# Side-chain replacements in an antibody Fv against an LYR family protein

An arginine projected from a helix of the target, about one turn beyond a pair of phenylalanines, placing a positive charge beside an aromatic surface. The target was an NADH-ubiquinone oxidoreductase complex 1/LYR family protein from leotiomyceta, or possibly one domain of it.

Target sequence: MTTPQLRHQVIQIYKELLFLGREYPLGYQFFRERLHRAFASQAHVTDEAKIVDGIRRAEYVKKEIEAL

Starting Fv: VH: EVQLLESGGGLVQPGGSLRLSCAASGFTFSNYDMSWVRQAPGKGLEWVSSISDGGQSSPYADSVKGRFTISRDNSKNTLYLQMNSLRAEDTAVYYCARTKNDGGLLGWYMDVWGQGTTVTVSS VL: QAVLTQPASLSASPGASASLTCTLRSGVDVWYYAIYWYQQKPGSPPQYLLRYFSDSNKQQGSGVPSRFSGSKDASANAGILLISGLQSEDEADYYCMINNIAEDVFGGGTKLTVL

Structure prediction before any mutation:
């Protein structure tokens, strides 16, 4: 998978987390602030191994939110 | 040399206010997120709040939300923490920390810490 | 239940090794987290030591001796800080940390005594 394809996955995961964040117990704004910080930090990452690790972590967070 | 110097701590009564400052030097302050972490006497570390490099995102721990406001002035290389409605449980050493992304999606850590400033909330 | 659990204290002899554990609570899988470690000597602020996500994704803090290393024990759901060749200067409190979307979370800390 190329770096542009990985960046697309990061953007898609971000959008999914924002959508799911409406169910987050501490309210949407707090979740959005944390998620925005997480996504902003990803915008500067070019190392493919680190991008894959980030996707792995984000998919886990998505599963946790979906189980709430 | 990267340095962070906190100030503004002191003795205050419950319900009072304090403003902490953290003067940064030795790096491009505006390129880094910043955090406040506190440590109650004899206790462990507790994250208080962080602020993004441009000031657009400022999450808070539940214990301080609505009472504390983090801010920064990038033209003065200074981080602030406005603490209102102080309680006895806010008594702690407050550390300023430079916050760095580890290259991953959900990875931040505090790579440089200040010496701390002591806040005591007591009648 | 605390998100991160560390033993309150640990003792070891000079020259030996110490293995400090940071256990994630049930339902929080260490596989998906980077574990960050900090050292705090008495009277001083914390200092960043290292992080460990995997053998291919780890980082030693600036100036941190190579005798400090990180790992994970999947069966214990734990991050591990290994300190080999213990020196008296390693006597300190050690904190682990993880990030999640909700917060930055520290363990309660382990006081390491070098006797």
């Amino acid at each position: 998978m190329t770096t542009p394809q990985l960046r697309h996955q990061v953007i898609q995961i971000y959008k999914e987390l924002l959508f799911l964040g409406r169910e987050y117990p501490l309210g949407y704004q707090f979740f959005r602030e944390r998620l925005h910080r997480a996504f902003a930090s990803q915008a500067h990452v070019t190392d493919e191994a680190k991008i894959v690790d980030g996707i792995r972590r984000a998919e886990y967070v998505k599963k946790e939110i979906e189980a709430l | 040399e990267v340095q962070l110097l906190e100030s503004g701590g002191g003795l205050v009564q419950p319900g009072g206010s304090l403003r902490l400052s953290c003067a940064a030097s030795g790096f491009t302050f505006s390129n880094y997120d910043m955090s406040w972490v506190r440590q109650a006497p004899g206790k462990g570390l507790e994250w208080v709040s962080s602020i993004s490099d441009g000031g657009q995102s400022s999450p808070y721990a539940d214990s301080v939300k609505g009472r504390f406001t983090i801010s920064r002035d990038n033209s003065k290389n200074t981080l602030y923490l406005q603490m209102n409605s102080l309680r006895a449980e806010d008594t702690a050493v407050y550390y300023c920390a430079r916050t760095k992304n580890d290259g991953g999606l959900l990875g931040w850590y505090m790579d440089v810490w200040g010496q701390g400033t002591t806040v005591t909330v007591s009648s | 239940q605390a998100v991160l659990t560390q033993p309150a204290s640990l003792s070891a002899s000079p020259g030996a090794s110490a293995s400090l554990t940071c256990t994630l609570r049930s339902g929080v899988d260490v596989w998906y987290y980077a574990i960050y470690w900090y050292q705090q000597k008495p009277g001083s602020p914390p200092q960043y030591l290292l992080r460990y996500f995997s053998d291919s994704n780890k980082q030693q803090g600036s100036g941190v001796p190579s005798r400090f290393s990180g790992s994970k024990d999947a069966s214990a759901n734990a991050g591990i800080l290994l300190i080999s060749g213990l020196q008296s200067e390693d006597e300190a409190d050690y904190y682990c940390m993880i990030n999640n979307i909700a917060e930055d979370v520290f363990g309660g800390g382990t006081k390491l005594t070098v006797l």

All structures and binding effects described here were predicted by computation, and none was measured in a laboratory. Binder residues are marked VH or VL and numbered sequentially along each chain, and unmarked residues belong to the target. Each variant was compared with the parent sequence, meaning the best design up to that point.

## 1. VL Phe53 to Glu

VL Phe53 lay in CDR-L2, with unknown partners because the starting Fv could not be placed reliably on the target. With glutamate there, the prediction was that the binder may well have bound less avidly. The variant had no dependable placement either, so contacts could not explain the decline.

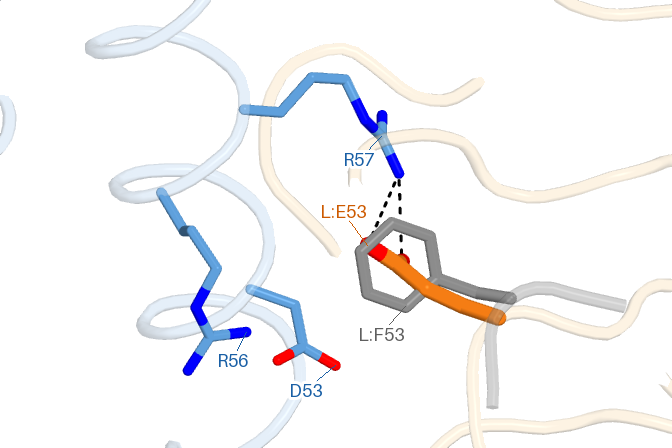
VL Phe53 to Glu beside target Asp53, Arg56 and Arg57, with the old side chain gray, the new one orange and target residues blue. Dashes in these pictures mark polar contacts in a single prediction; the discussion ignores those that don't recur across predictions.

## 2. VH Asp33 to Gly

This replacement removed a CDR-H1 carboxylate whose partners were likewise unknown. It lowered predicted affinity. The binding geometry stayed uncertain, leaving lost charge and added backbone flexibility as conjectures only.

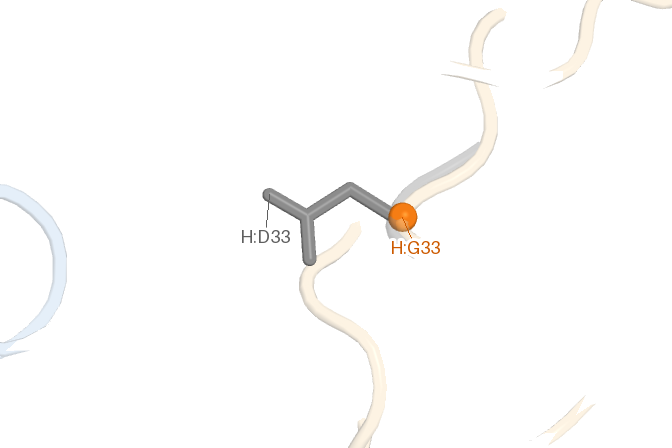
VH Asp33 to Gly, with the old binder laid onto the new pose and no target residue near enough to draw.

## 3. VH Trp108 to Phe and VL Ala102 to Asp

A smaller aromatic ring in CDR-H3 came together with a new charge in CDR-L3, and neither old residue had assignable contacts. Following these replacements, computed binding was reduced. No trustworthy complex emerged, and the loss could not be attributed to either change.

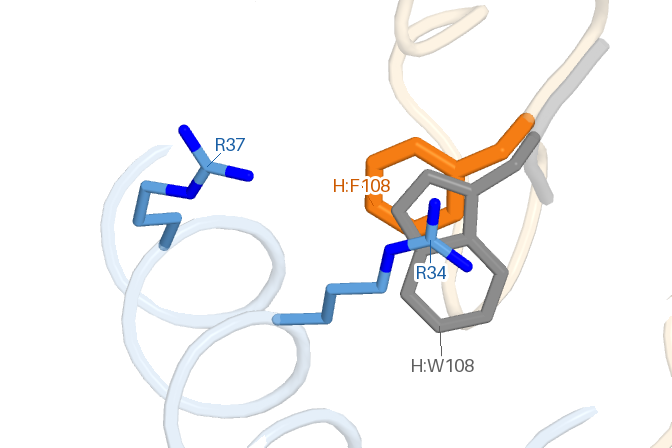
VH Trp108 to Phe near target Arg34 and Arg37, with the old binder laid onto the new pose.

## 4. VL Phe53 to Asp

The CDR-L2 phenylalanine, its partners still undefined, became the shorter acidic residue. The predicted effect on binding was negative. Again there were no reliable contacts to inspect, but the results with both acids suggested that this position preferred an aromatic ring to a carboxylate.

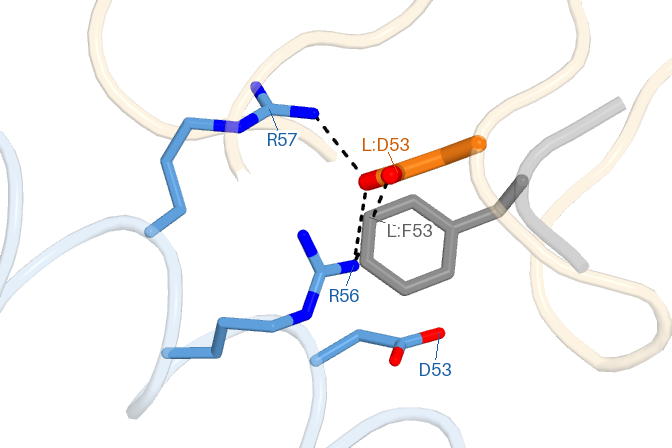
VL Phe53 to Asp beside target Asp53, Arg56 and Arg57.

## 5. VH Gly103 to Glu

VH Gly103, a CDR-H3 residue with no established contacts, received an acidic side chain. The variant was predicted to bind the target far better and became the parent sequence.

The complex could now be modelled with confidence, and VH Glu103 rested against target Ser41. That contact hardly explained so large a gain. Glutamate may have restricted a flexible loop, or its charge may have suited a helix bearing Arg34 and Arg37, although it formed no salt bridge.

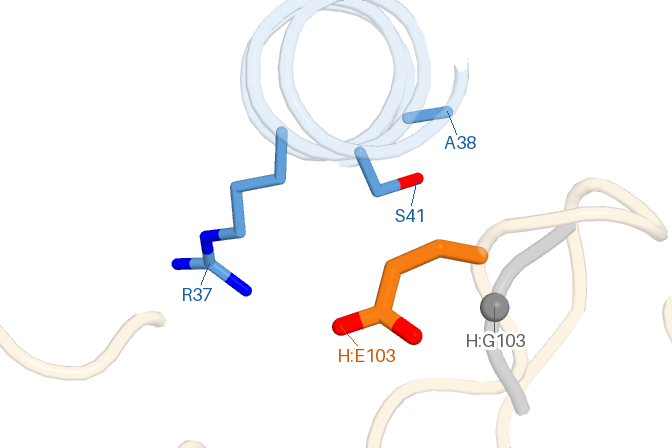
VH Gly103 to Glu near target Arg37, Ala38 and Ser41, with the old binder laid onto the new pose.

## 6. VH Thr99 to Glu

VH Thr99 in CDR-H3 only grazed target Arg34. In the predictions, the glutamate variant performed better than the parent sequence, and it was carried forward.

VH Glu99 formed a salt bridge with Arg34, probably because the longer side chain brought an opposite charge within reach of the guanidinium group. Elsewhere, VL Ile101 gained packing and a backbone hydrogen bond with the same arginine, while backbone hydrogen bonds from VH Leu105 and VL Tyr32 to target Arg57 disappeared.

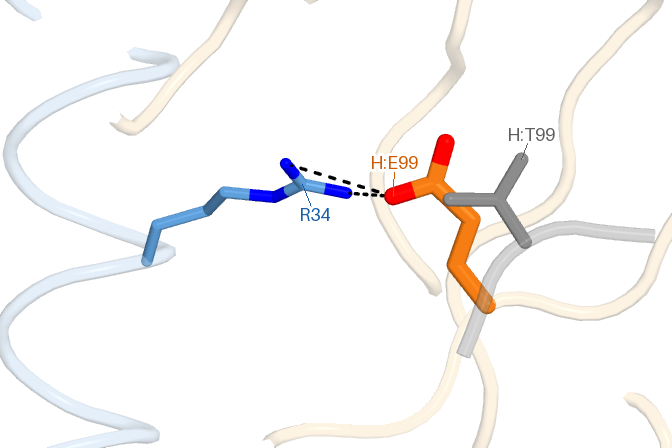
VH Thr99 to Glu beside target Arg34.

## 7. VH Pro59 to Phe

VH Pro59 in CDR-H2 lay against target Leu26 and Phe30. With phenylalanine, the binder was expected to bind far less avidly, so proline stayed.

The new ring reached target Tyr24, Gly27 and Phe30, but VH Ser57 lost its hydrogen bond to the Phe30 backbone, and the VL Asn100 backbone lost its bond to Tyr24. The added bulk, or the loss of proline's rigidity, probably disturbed the surrounding fit.

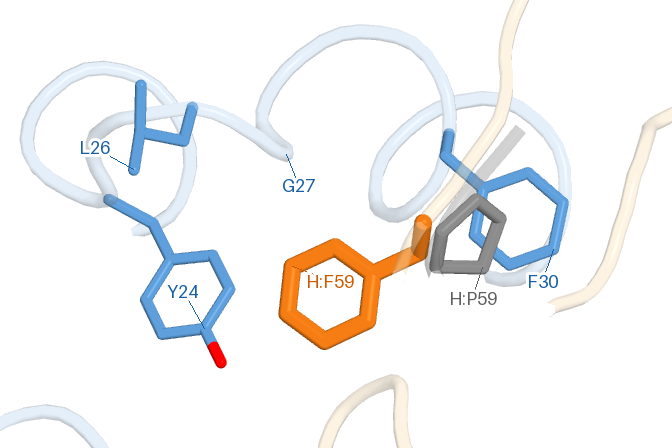
VH Pro59 to Phe among target Tyr24, Leu26, Gly27 and Phe30.

## 8. VH Glu99 to Ile and VL Asn57 to Phe

VH Glu99 paired with target Arg34, while VL Asn57 in CDR-L2 touched Lys50 and hydrogen-bonded to Asp53. Making both hydrophobic sharply lowered predicted affinity.

VH Ile99 merely brushed Phe30 and Arg34, and VL Phe57 lay against Lys50 and Asp53 without a hydrogen bond. VH Asn101 also lost its bond to Ser41. Depriving charged target groups of polar partners was a plausible cost, though each replacement's share was unknown.

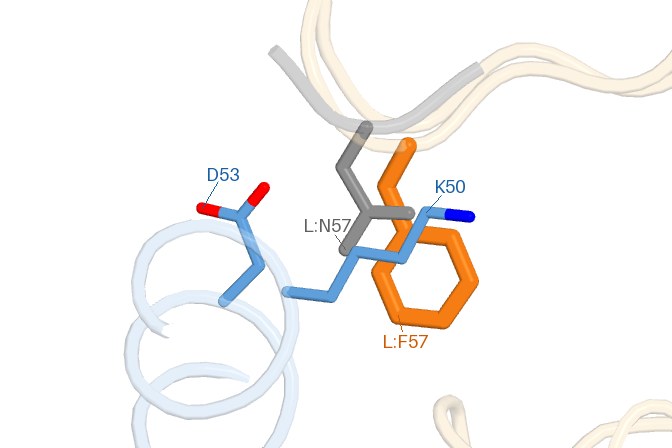
VL Asn57 to Phe beside target Lys50 and Asp53.

## 9. VL Tyr32 to Arg

VL Tyr32 in CDR-L1 leaned on target Arg56 and Tyr60. Following its replacement with arginine, predicted binding was essentially unaltered, and tyrosine was retained.

VL Arg32 still met Tyr60 and made a backbone hydrogen bond to Arg57, while VL Gly27 and VL Asp29 lost theirs to Tyr60. The gains and losses may have cancelled.

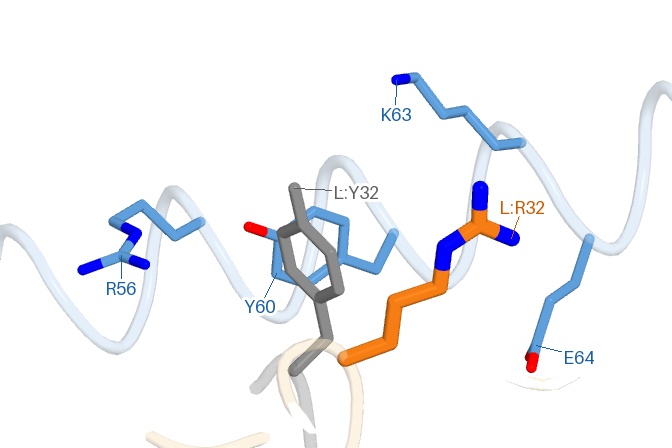
VL Tyr32 to Arg near target Arg56, Tyr60, Lys63 and Glu64.

## 10. VL Glu103 to Gln

VL Glu103 in CDR-L3 made only glancing contact with target Leu26. The computed effect of glutamine on binding was about neutral, and the parent sequence stood. The amide found no consistent partner, suggesting that charge mattered little at this peripheral position.

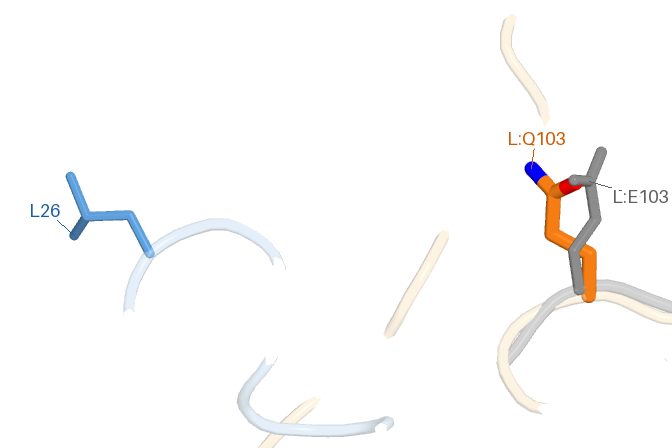
VL Glu103 to Gln near target Leu26.

## 11. VH Gln56 to Asp

VH Gln56 in CDR-H2 skimmed target Gln29 and Glu33. The aspartate variant was predicted to bind about as well and was not adopted. Its carboxylate sat near the like charge of Glu33 without an evident penalty, perhaps because water screened the repulsion.

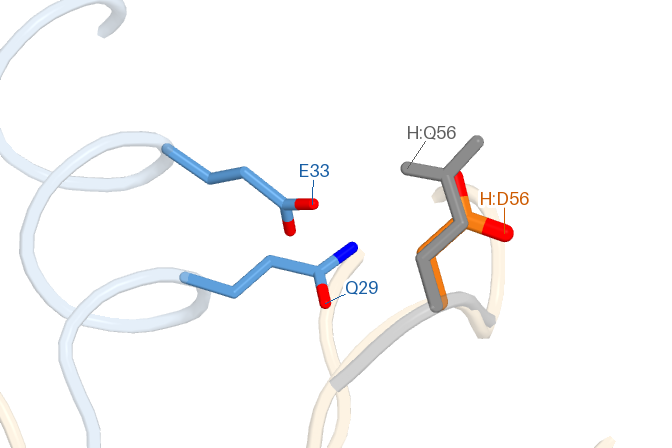
VH Gln56 to Asp beside target Gln29 and Glu33.

## 12. VL Trp31 to Gly and VL Ala102 to Leu

VL Trp31 in CDR-L1 engaged target Arg56 through packing and a backbone hydrogen bond. VL Ala102 in CDR-L3 touched Tyr24, Leu26 and Phe30, with a backbone hydrogen bond to Tyr24. Against the target, the double variant was modelled to perform better than the parent sequence, and both replacements were kept.

VL Gly31 scarcely reached Arg56. VL Leu102 lacked the hydrogen bond but nestled among Tyr24, Gly27, Phe30 and Phe31, a largely aromatic patch that plausibly suited a bigger aliphatic group. Glycine may also have let CDR-L1 settle differently, since VL Tyr32 gained a backbone hydrogen bond to Arg57 and VL Tyr33 gained packing against Glu64. Neither replacement was tested alone.

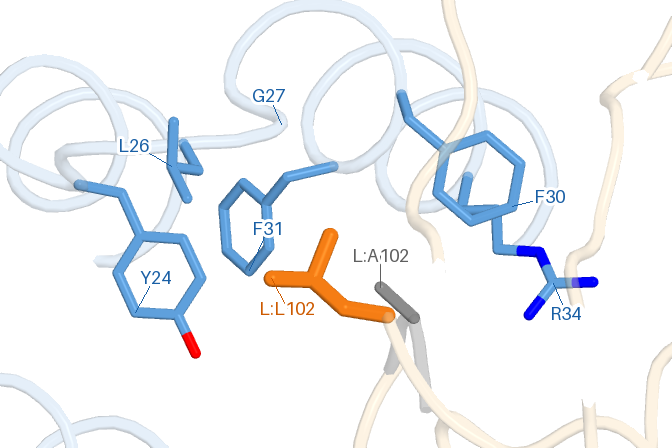
VL Ala102 to Leu among target Tyr24, Leu26, Gly27, Phe30, Phe31 and Arg34.

## 13. VL Gly31 to Trp and VL Tyr33 to Arg

In CDR-L1, VL Gly31 had marginal contact with target Arg56, while VL Tyr33 lay across Arg57, Tyr60 and Glu64 and hydrogen-bonded to the last. With tryptophan restored and arginine introduced, the binder was predicted to bind far less avidly.

VL Trp31 recovered its former contacts. VL Arg33 formed a salt bridge with Glu64 but also approached the positive charge of Arg57, and VL Ile101 let go of Arg34. Repulsion and lost aromatic packing may have outweighed the new ion pair, although the tryptophan could also have contributed.

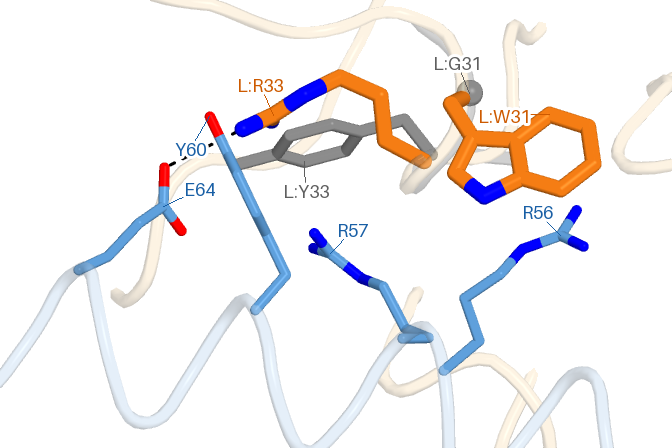
VL Tyr33 to Arg and VL Gly31 to Trp near target Arg56, Arg57, Tyr60 and Glu64.

## 14. VH Glu103 to Leu

VH Glu103 in CDR-H3 rested on target Ser41. Exchanging it for leucine greatly lowered predicted affinity.

VH Leu103 touched Arg37 and Ala38 as well as Ser41, yet VH Asn101 lost its hydrogen bond to Ser41 and VL Ile101 lost its hold on Arg34. Since both glycine and leucine fared far worse than glutamate, polarity or negative charge seemed more important here than filling space.

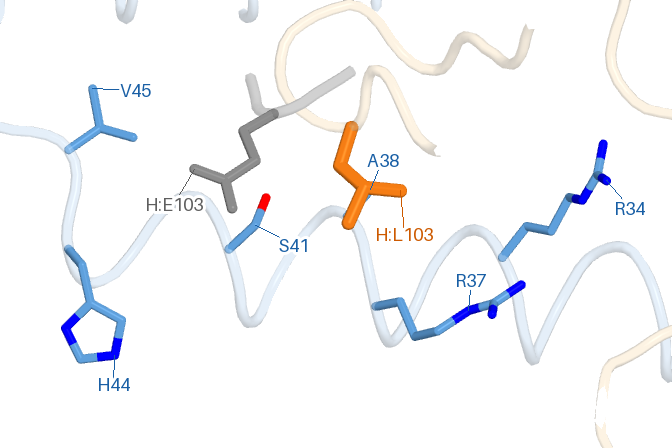
VH Glu103 to Leu near target Arg34, Arg37, Ala38, Ser41, His44 and Val45.

## 15. VH Gly104 to Asn and VH Trp108 to Val

Within CDR-H3, VH Gly104 lightly touched target Gln42, Val45 and Gly54, and VH Trp108 lay against Arg34 and Arg37. Following the two replacements, modelled binding was greatly reduced.

VH Asn104 hydrogen-bonded to the Lys50 backbone, while VH Val108 reached only Arg34. The salt bridge from VH Asp33 to Arg34 disappeared, as did the bond from VH Asn101 to Ser41 and the packing of VH Leu106 against Tyr14. Either change might have shifted the loop.

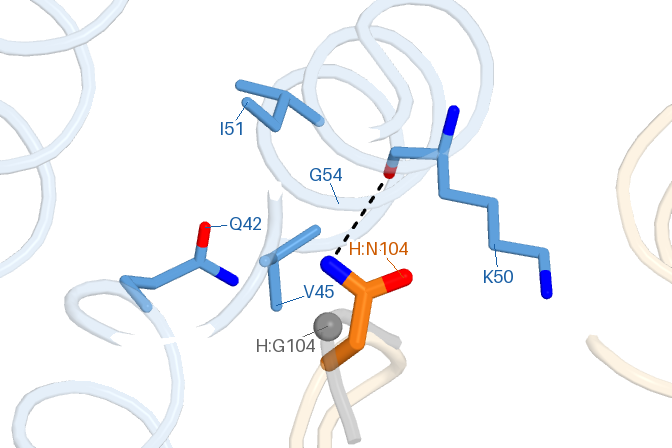
VH Gly104 to Asn among target Gln42, Val45, Lys50, Ile51 and Gly54.

## 16. VH Gly104 to Arg

Here VH Gly104, just within reach of target Gln42, Val45 and Gly54, was replaced alone. The predicted effect on binding was strongly negative.

VH Arg104 met Val45 and made a backbone hydrogen bond to Gln42, but brought its charge close to Lys50. Hydrogen bonds from VH Asn101 to Ser41 and from VL Asn57 to Asp53 were lost. Repulsion may have contributed, but a need for glycine's small size or backbone freedom would fit the asparagine variant too.

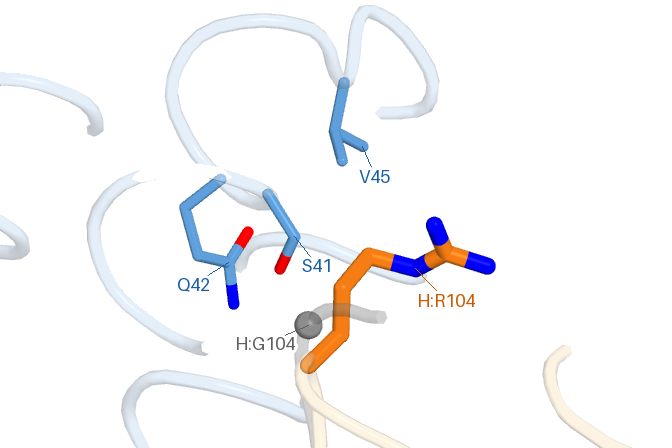
VH Gly104 to Arg beside target Ser41, Gln42 and Val45.

## 17. VH Asn31 to Trp

VH Asn31 in CDR-H1 made a backbone hydrogen bond to target Arg37. The tryptophan variant was predicted to bind about as well, and asparagine remained.

VH Trp31 had no lasting target contact, while VH Ser57 gained a hydrogen bond to Glu33. The lost bond was perhaps dispensable, or was offset by the new one.

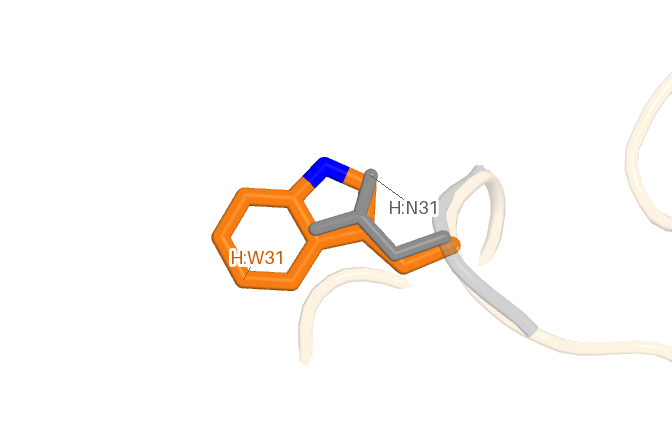
VH Asn31 to Trp, with no target residue near enough to draw.

## The resulting design

Variant 12 was the best overall, with predicted binding far better than that of the starting Fv. It carried VH Thr99 to Glu, VH Gly103 to Glu, VL Trp31 to Gly and VL Ala102 to Leu, and its interface was modelled with confidence.

Final Fv: VH: EVQLLESGGGLVQPGGSLRLSCAASGFTFSNYDMSWVRQAPGKGLEWVSSISDGGQSSPYADSVKGRFTISRDNSKNTLYLQMNSLRAEDTAVYYCAREKNDEGLLGWYMDVWGQGTTVTVSS VL: QAVLTQPASLSASPGASASLTCTLRSGVDVGYYAIYWYQQKPGSPPQYLLRYFSDSNKQQGSGVPSRFSGSKDASANAGILLISGLQSEDEADYYCMINNILEDVFGGGTKLTVL

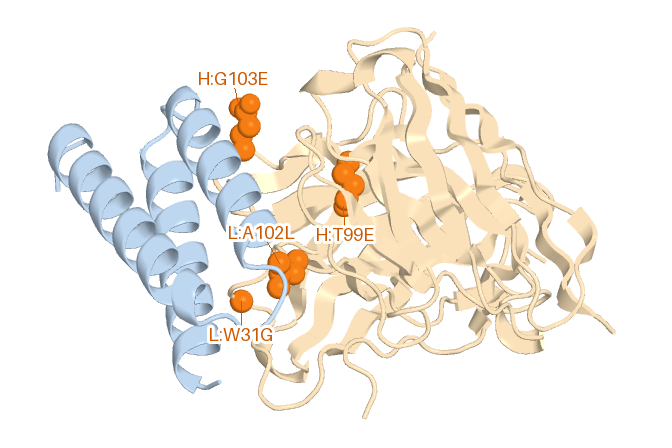
The whole final complex, with the target pale blue, the binder pale orange and side chains that differ from the start as orange spheres.

## What the predictions favored

Along the target helix bearing Arg34, Arg37 and Ser41, the predictions favored acidic and polar partners. VH Glu99 and VH Asp33 formed salt bridges with Arg34, VH Asp53 paired with Arg37, and VH Trp108 covered both arginines. At Ser41, the preferred arrangement combined VH Glu103 with a hydrogen bond from VH Asn101. The same loop did best with glycine at VH position 104, and it set VH Leu106 against Tyr14 and Ala58.

The aromatic patch of Tyr24, Phe30 and Phe31 was best matched by aliphatic residues: VL Leu102, VL Ile101 and the compact VH Pro59. The leucine's benefit was seen only together with VL Gly31. Along the helix from Lys50 to Glu64, the favored design used the rings of VL Tyr32, VL Tyr33 and VL Phe53, with VL Ser54 and VL Asn57 hydrogen-bonding to target Asp53.

The predictions disfavored phenylalanine at VH 59, glycine or leucine at VH 103, arginine at VH 104 and, in the poorly placed starting Fv, acids at VL 53 or glycine at VH 33. Paired replacements also argued against making the partners of charged target residues hydrophobic, or placing positive charge beside Arg57. The changes tried at VH 31, VH 56, VL 32 and VL 103 made little difference. Added packing did not improve predicted binding when, as at VH 59 and VH 103, it came with the loss of neighboring hydrogen bonds.